Engineer: The target is a DUF4174 domain-containing protein from Imperialibacter.

Target sequence: MGYIAFALMLAIGLGGEKSGDPLEQFAWKNRVILVFHSEKNAAVAAQQLAVLKKDGKEFDDRDLVSGTIADGSKGSIGGKLINTRDAAVLQQRFNPANEDFLVVLIGKDGGVKLKEHTSVSQAAIFDLIDSMPMRRSEMKKNQ

Starting binder: SDKFVDEIEELLPKVGEFIQTVQHEGKNSPEVLRAKITLSVMRDAMDELSKYGSEKAKRVKKELKSYYDELAKYYAKALNN

Modelled complex:
């Protein structure tokens, strides 16, 4: 890779990984949707995830992974439990105000693409993802 | 060889994704702090692409220019607020 292309890659954050990042394995591979909630809202959070995963093929086609963070202390991502330290890191990064219910969509670049305080529809999430430059490029390669 | 043109073309969707994040997260985002450097590197890339005569190079330059203008507009707005 030539100097200018390499410099551009570094400037946009490609190839720069953060130590201790609970989402490191997903960087540039998956889009992550996290539901942060209080324990009293656990049923609402579970329903939110069920709505988003209703069509598993369309969910997987967008490289989506889902998870929950309960009270900033426990949770799961992609069906795998995460430890308390990682839950606290994600809580501080994405929900520092400790909202009782928060939906966050994280792009493949690790950036926040959506942050909503109420439930979101699957269509809203899929339409937003389908508008993203990397998603549009992915769809062209599949033509 | 047009290897440089291909390298920039491969990066274009990722550049677009970066700009979308900068626009969403606002002036306090770490990505905004890198916007000035990114604009500088994008300008260097466009200057280098201008040395190529192929239609691919012209198309890639045009797309990169569009992203440059978008980020530059946002960055200028952030500095004035």
């Amino acid at each position: 890779m030539g100097y200018i292309a390499f410099a551009l890659m570094l400037a946009i954050g490609l190839g720069g990984e953060k130590s201790g990042d609970p989402l490191e394995q997903f960087a540039w591979k998956n889009r992550v949707i996290l539901v942060f909630h209080s324990e009293k809202n656990a049923a609402v959070a579970a329903q939110q995830l069920a709505v988003l995963k209703k069509d598993g093929k369309e969910f997987d086609d967008r490289d989506l992974v889902s998870g929950t963070i309960a009270d900033g202390s426990k949770g799961s991502i992609g069906g795998k439990l995460i430890n308390t330290r990682d839950a606290a890191v994600l809580q501080q990064r994405f929900n520092p105000a400790n909202e009782d219910f928060l939906v966050v969509l994280i792009g493949k670049d690790g950036g926040v693409k959506l942050k909503e305080h109420t439930s979101v529809s699957q269509a809203a999430i899929f339409d937003l993802i389908d508008s993203m430059p990397m998603r549009r490029s992915e769809m062209k390669k599949n033509q | 060889s047009d290897k440089f043109v291909d390298e920039i073309e491969e990066l274009l969707p990722k550049v677009g994704e970066f700009i979308q994040t900068v626009q969403h997260e606002g002036k306090n985002s770490p990505e905004v702090l890198r916007a000035k450097i990114t604009l500088s590197v994008m300008r260097d890339a466009m200057d280098e692409l201008s040395k190529y005569g192929s239609e691919k190079a012209k198309r890639v330059k045009k797309e990169l220019k569009s992203y440059y203008d978008e980020l530059a507009k946002y960055y200028a707005k952030a500095l004035n607020n």

Analyst: The structures, and every verdict on whether a mutation strengthens, weakens or preserves binding, are computed rather than measured.

Engineer: What does Q20F do? The binder's Q20 lies against target K113 and hydrogen-bonds to it.

Analyst: It ranks about the same, so Q20 stays. The ring touches target K113, L128, M132 and P133, but the hydrogen bond goes, as does binder H24's packing against target V112. Gains and losses may cancel.

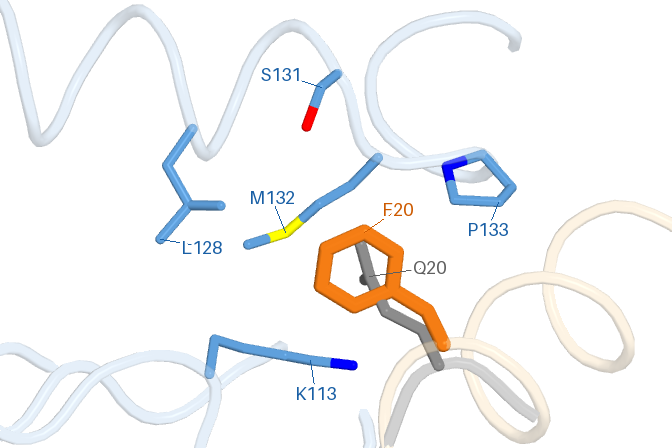
Q20F beside target K113, L128, M132 and P133, with the old side chain gray, the new one orange and target residues blue. Only one of the repeated predictions is pictured each time, with dashes for its possible hydrogen bonds; some don't hold up in repeat predictions, and the text doesn't count them.

Engineer: And H24E? That histidine touches target V112 and K113 and hydrogen-bonds to the V112 backbone.

Analyst: It outperforms the start in silico and becomes the best design so far. E24 keeps both neighbors without the backbone bond. Its negative charge plausibly suits the nearby lysine.

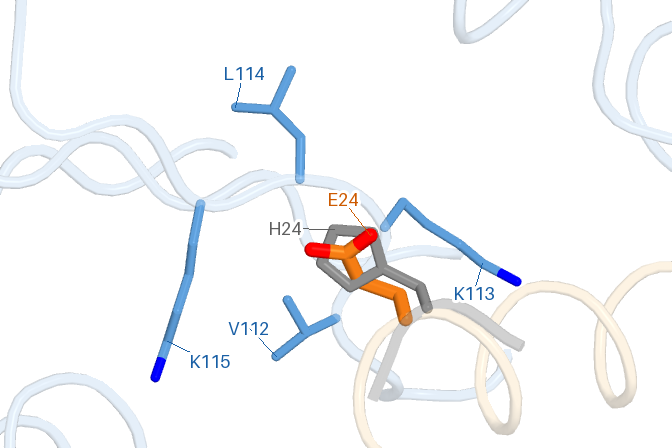
H24E beside target V112, K113, L114 and K115.

Engineer: Binder Q20 now rests on target M132 and P133. How does Q20E fare?

Analyst: It ranks worse and is dropped. E20 touches the same pair, while binder E17 loses a hydrogen bond to the target's M134 backbone. A charge may be unwelcome against these nonpolar residues.

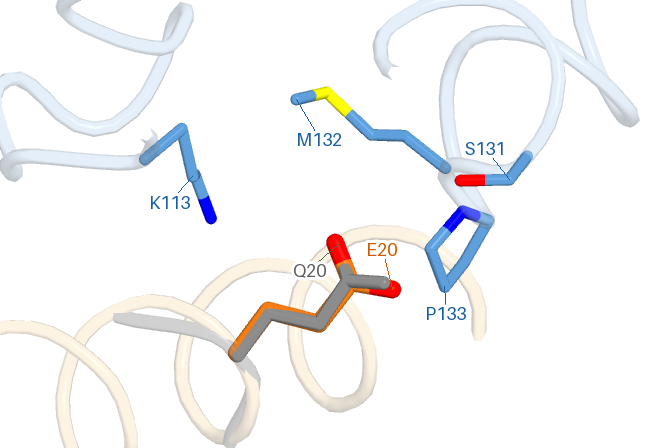
Q20E near target K113, M132 and P133.

Engineer: What about K14F, where the lysine lies against target L14, W28 and M134?

Analyst: Predicted binding is stronger, and F14 is carried forward. It meets the same hydrophobic residues, which probably suit an aromatic ring. Binder E17 also adjusts, gaining target W28 and a bond to the K108 backbone while losing M132 and its M134 backbone bond.

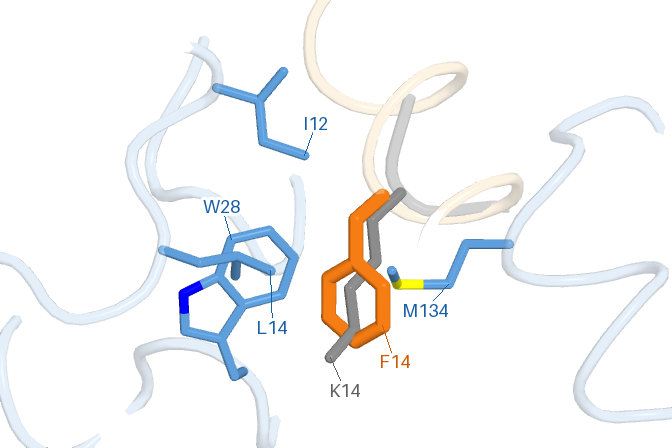
K14F among target L14, W28 and M134.

Engineer: E24D shortens the binder side chain that touches target V112 and K113. What happens?

Analyst: It underperforms badly in silico, so E24 stays. No reliable bound arrangement emerges. With the charge unchanged, lost reach or aspartate's poorer fit in a helix may be responsible.

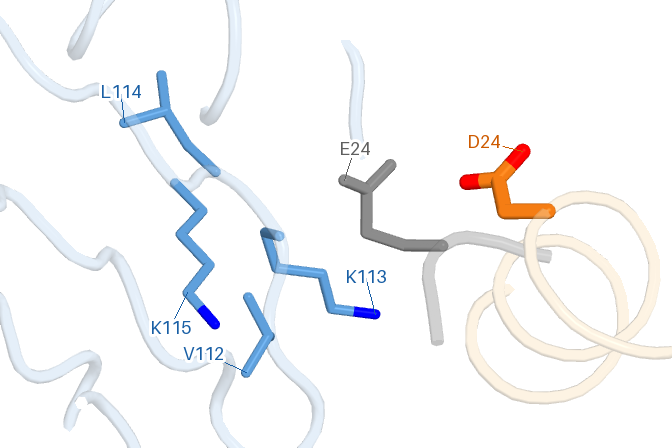
E24D with target V112, K113, L114 and K115.

Engineer: Binder V15 sits against target L8 and I12. What comes of V15M?

Analyst: It is predicted to bind more weakly, and valine is retained. Methionine reaches the same pair, but binder L11 loses target A5, and binder E17 loses target W28 and K108. The longer side chain may nudge the helix out of place.

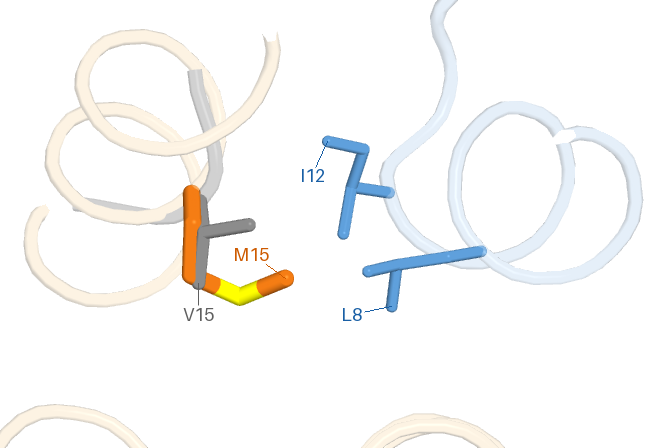
V15M beside target L8 and I12.

Engineer: How about E25Y/R34K? Binder E25 touches target V112 and bonds to its backbone, while binder R34 bonds to the backbones of target A11 and I12.

Analyst: This candidate ranks far worse and is set aside. It cannot be placed on the target with confidence. Losing those hydrogen bonds could matter, but the two mutations' effects cannot be separated.

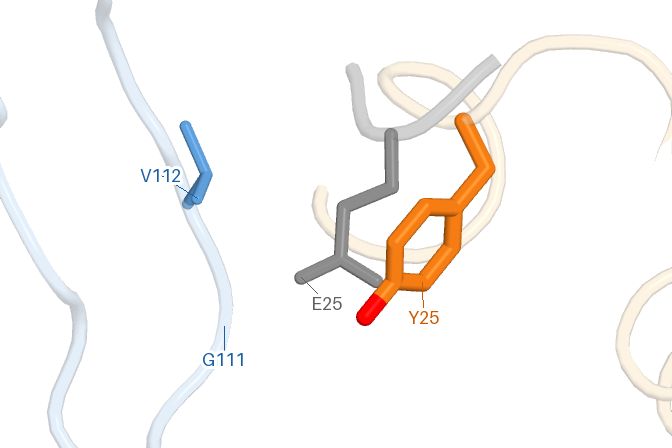
E25Y near target G111 and V112, with the variant laid onto the earlier design's pose.

Engineer: What does F14K/E31R give? Binder F14 contacts target L14, W28 and M134, and E31, on the second helix, has no consistent partner.

Analyst: The score is about level, so neither is adopted. K14 keeps the same neighbors, and R31 hydrogen-bonds to the target's D109 backbone. Since phenylalanine beat lysine as a single change, a benefit from R31 may be offsetting the reversal.

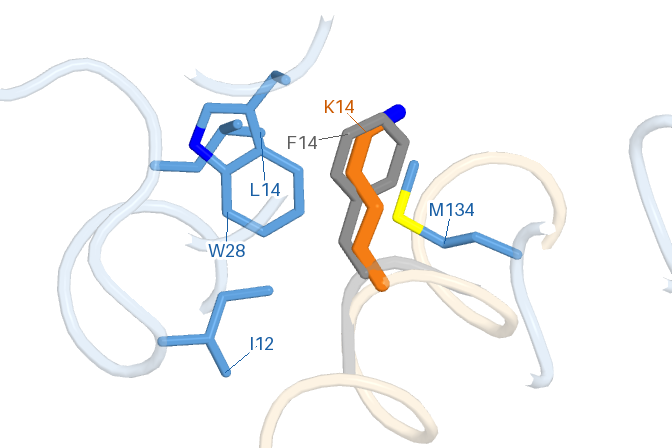
F14K among target L14, W28 and M134.

Engineer: And F14L/T38Y? It changes the same phenylalanine, plus a binder threonine that only grazes target L8, A11 and I12.

Analyst: Predicted binding is much weaker, and the pair is discarded. There is no dependable model of the complex. Tyrosine might crowd the target's helix, or leucine might fill the W28 patch poorly.

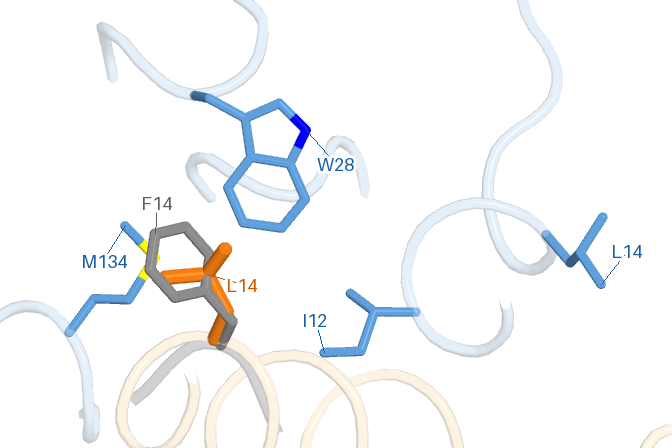
F14L with target L14, W28 and M134.

Engineer: What about E17H/T21Y? Binder E17 touches target W28, D109 and M134, bonds to the K108 backbone and forms a salt bridge with K113. Binder T21 touches target G111 and hydrogen-bonds to D109 and K113.

Analyst: It is far inferior by the score and is not kept. The binder shifts, neither new residue holds a contact, and binder P13 loses target M134 and S137. The original polar network probably helps position the helix, though each residue's share is unclear.

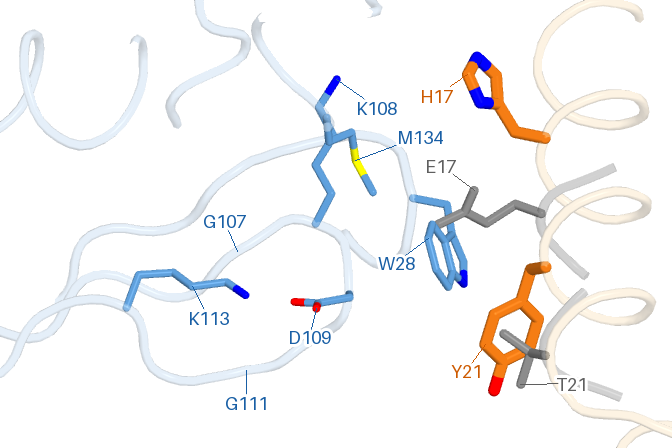
E17H/T21Y near target W28, K108, D109 and K113.

Engineer: How does E24D/Y67L do? Binder E24 meets target V112 and K113, and Y67, on the third helix, meets target P133.

Analyst: It ranks far below the best design so far, which stands. Neither replacement keeps a stable contact, and binder E17 loses several. E24D was very costly alone, so this says little about Y67L.

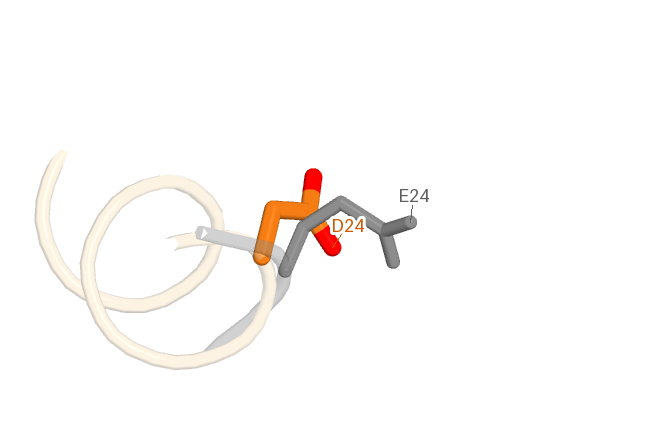
E24D, with the old binder laid onto the new pose and no target residue close enough to draw.

Engineer: Binder G16 just brushes target P133. What is the effect of G16V?

Analyst: It is predicted to bind far more weakly, so glycine stays. No trustworthy placement is found. There may be no room for a branched side chain where the helix passes the proline.

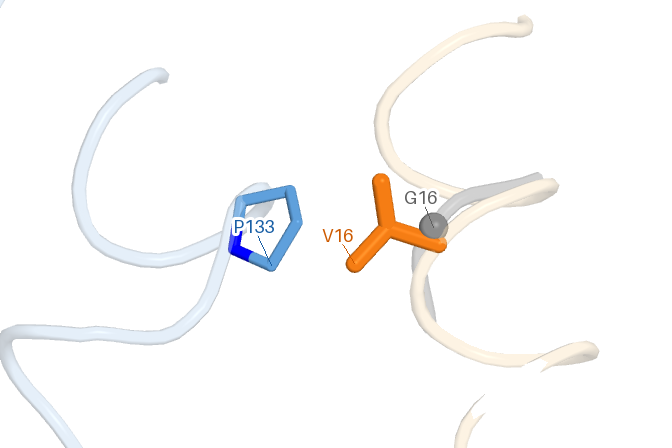
G16V beside target P133, with the variant laid onto the earlier design's pose.

Engineer: And Q20V/V41T? Binder Q20 currently touches target M132, and binder V41 touches target A7 and L8.

Analyst: The pair is superior by the score, and both are carried forward. V20 contacts K113 as well as M132, T41 keeps the same partners, and binder R34 loses its bonds to the target backbone. A compact nonpolar residue may suit position 20, but neither mutation can be credited alone.

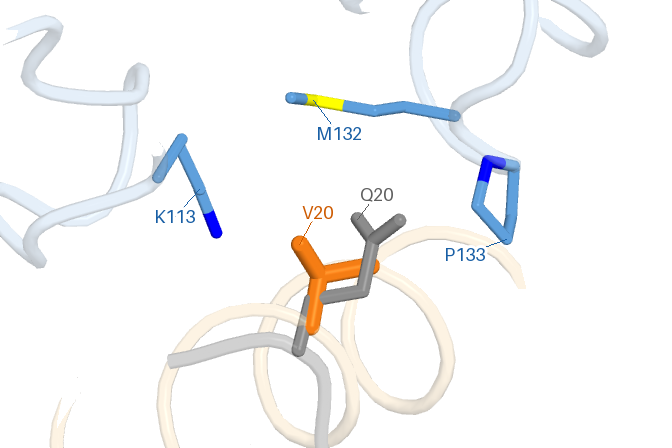
Q20V beside target K113, M132 and P133.

Engineer: What about F18I/E31R? Binder F18 leans on target I12, while E31 still lacks a regular partner.

Analyst: It ranks better and becomes the best design so far. I18 touches target W28 and D109. R31 forms a salt bridge with D109 and bonds to the backbones of I12 and D109. Replacing an acid with a base near that aspartate probably helps, and the smaller I18 may give it room.

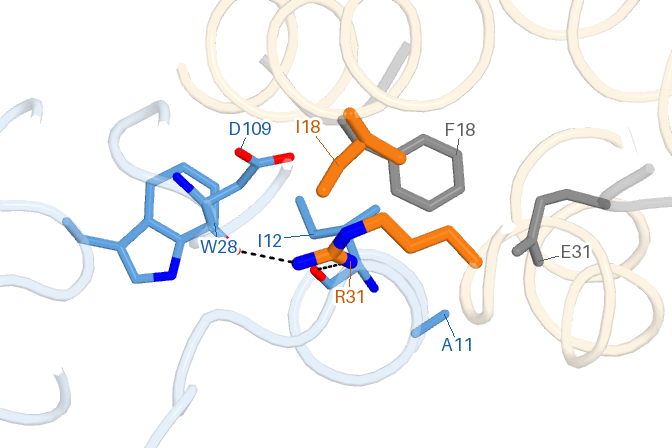
F18I/E31R among target I12, W28 and D109.

Engineer: How does L11M/E25R compare? Binder L11 touches target L8 and M9, and binder E25 still bonds to the target's V112 backbone.

Analyst: It underperforms by a wide margin in silico and is dropped. M11 adds target M1, A5 and I12, but R25 holds no contact, and binder E17 loses its salt bridge to target K113. Broader packing apparently does not make up for the lost polar interactions.

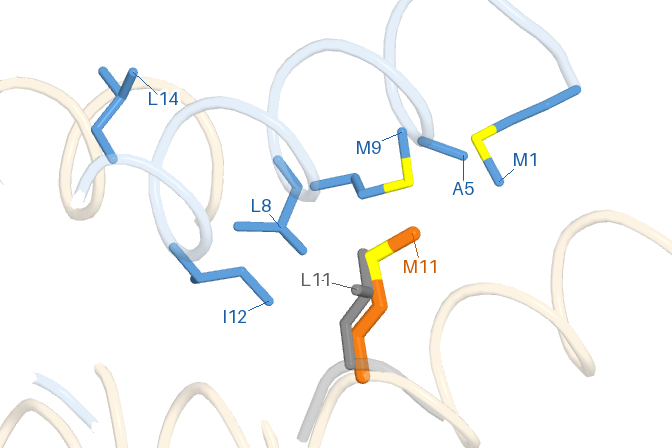
L11M among target M1, A5, L8, M9 and I12.

Engineer: Binder A35 has no lasting contact with the target. Does A35T change anything?

Analyst: Predicted binding is much weaker, so alanine remains. T35 has no partner either. Binder R31 loses its bond to target I12, while binder R34 gains bonds to the backbones of target L10 and A11. These contacts do not explain so large a drop.

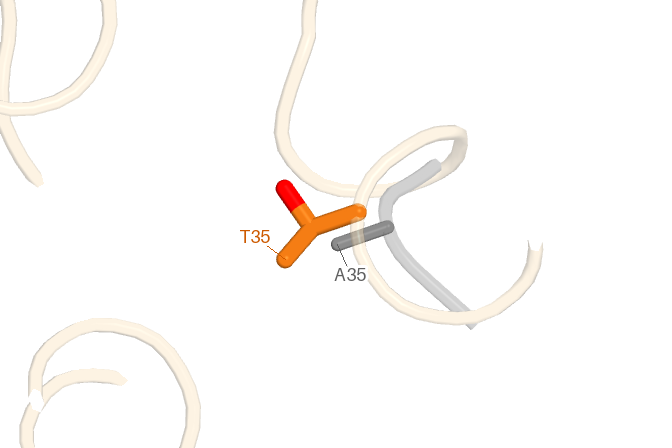
A35T, with no target residue close enough to draw.

Engineer: And E17F/T21M, at the two binder residues that engage target D109 and K113?

Analyst: It ranks far worse and is rejected. The binder's position becomes uncertain. Neither new side chain can reproduce the salt bridge or the hydrogen bonds, a plausible cause, although added bulk could also contribute.

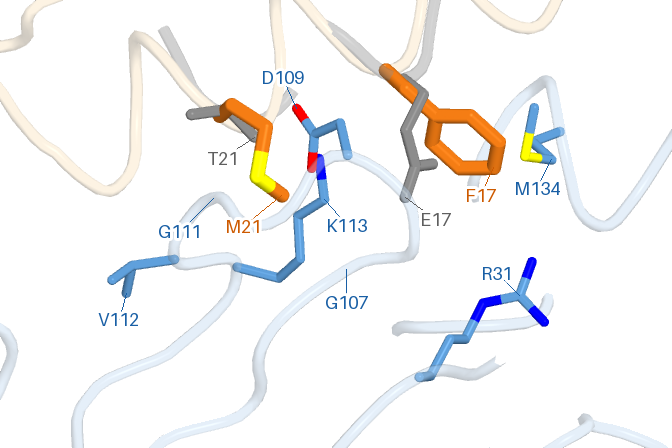
E17F/T21M near target D109, G111, K113 and M134, with the variant laid onto the earlier design's pose.

Engineer: Binder I37 only skims target A11. What does I37R do?

Analyst: Predicted binding is essentially unchanged, and I37 stays. Arginine finds no regular partner, suggesting that this position lies at the fringe of the interface.

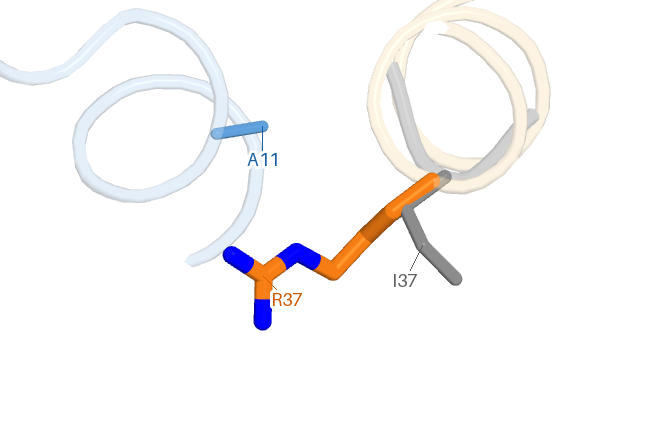
I37R near target A11.

Engineer: What about R31D? The binder's arginine pairs with target D109 and bonds to the I12 and D109 backbones.

Analyst: It is inferior by the score, so R31 is kept. Those interactions disappear, and D31 puts a negative charge near D109. Together with the E31R candidates, this suggests a preference for positive charge here.

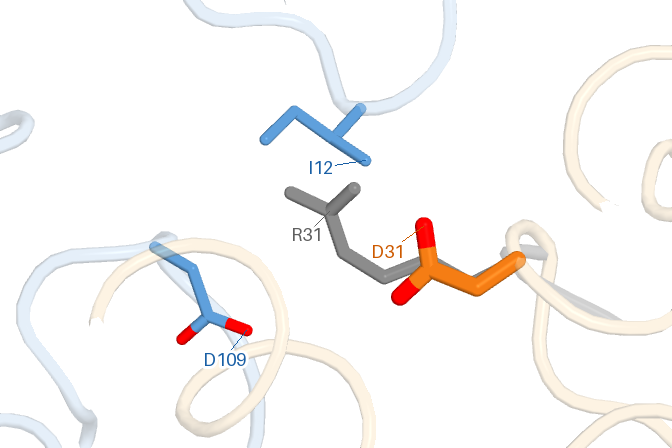
R31D beside target I12 and D109.

Engineer: Which design is best overall?

Analyst: The one carrying K14F/F18I/Q20V/H24E/E31R/V41T. It ranks far better than the start, and its interface is predicted with confidence.

Its sequence is: SDKFVDEIEELLPFVGEIIVTVQEEGKNSPRVLRAKITLSTMRDAMDELSKYGSEKAKRVKKELKSYYDELAKYYAKALNN

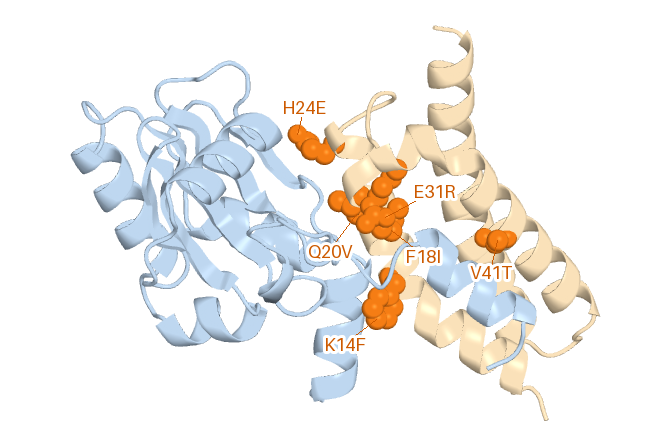
The whole final complex, with the target pale blue, the binder pale orange and side chains that differ from the start as orange spheres.

Engineer: What does this target want from a binder?

Analyst: The predictions favor an interface carried mainly by the binder's first helix. Its nonpolar F4, I8, L11 and V15 cover the target's N-terminal helix, and an aromatic residue at 14 meets target L14, W28 and M134. Further along, polar side chains are favored: binder E17 and T21 around target D109 and K113, and glutamates at 24 and 25 beside target V112. From the second helix, arginine at 31 complements target D109. Binder I18, V20 and T41 belong to the best design, though each arrived with another mutation.

The predictions argue against an acid at binder position 20 or 31, against shortening E24, and against enlarging V15, G16 or A35, even though the last two make little or no contact. Replacing E17, T21 or E25 also looks costly, with the caution that this evidence comes only from double mutations.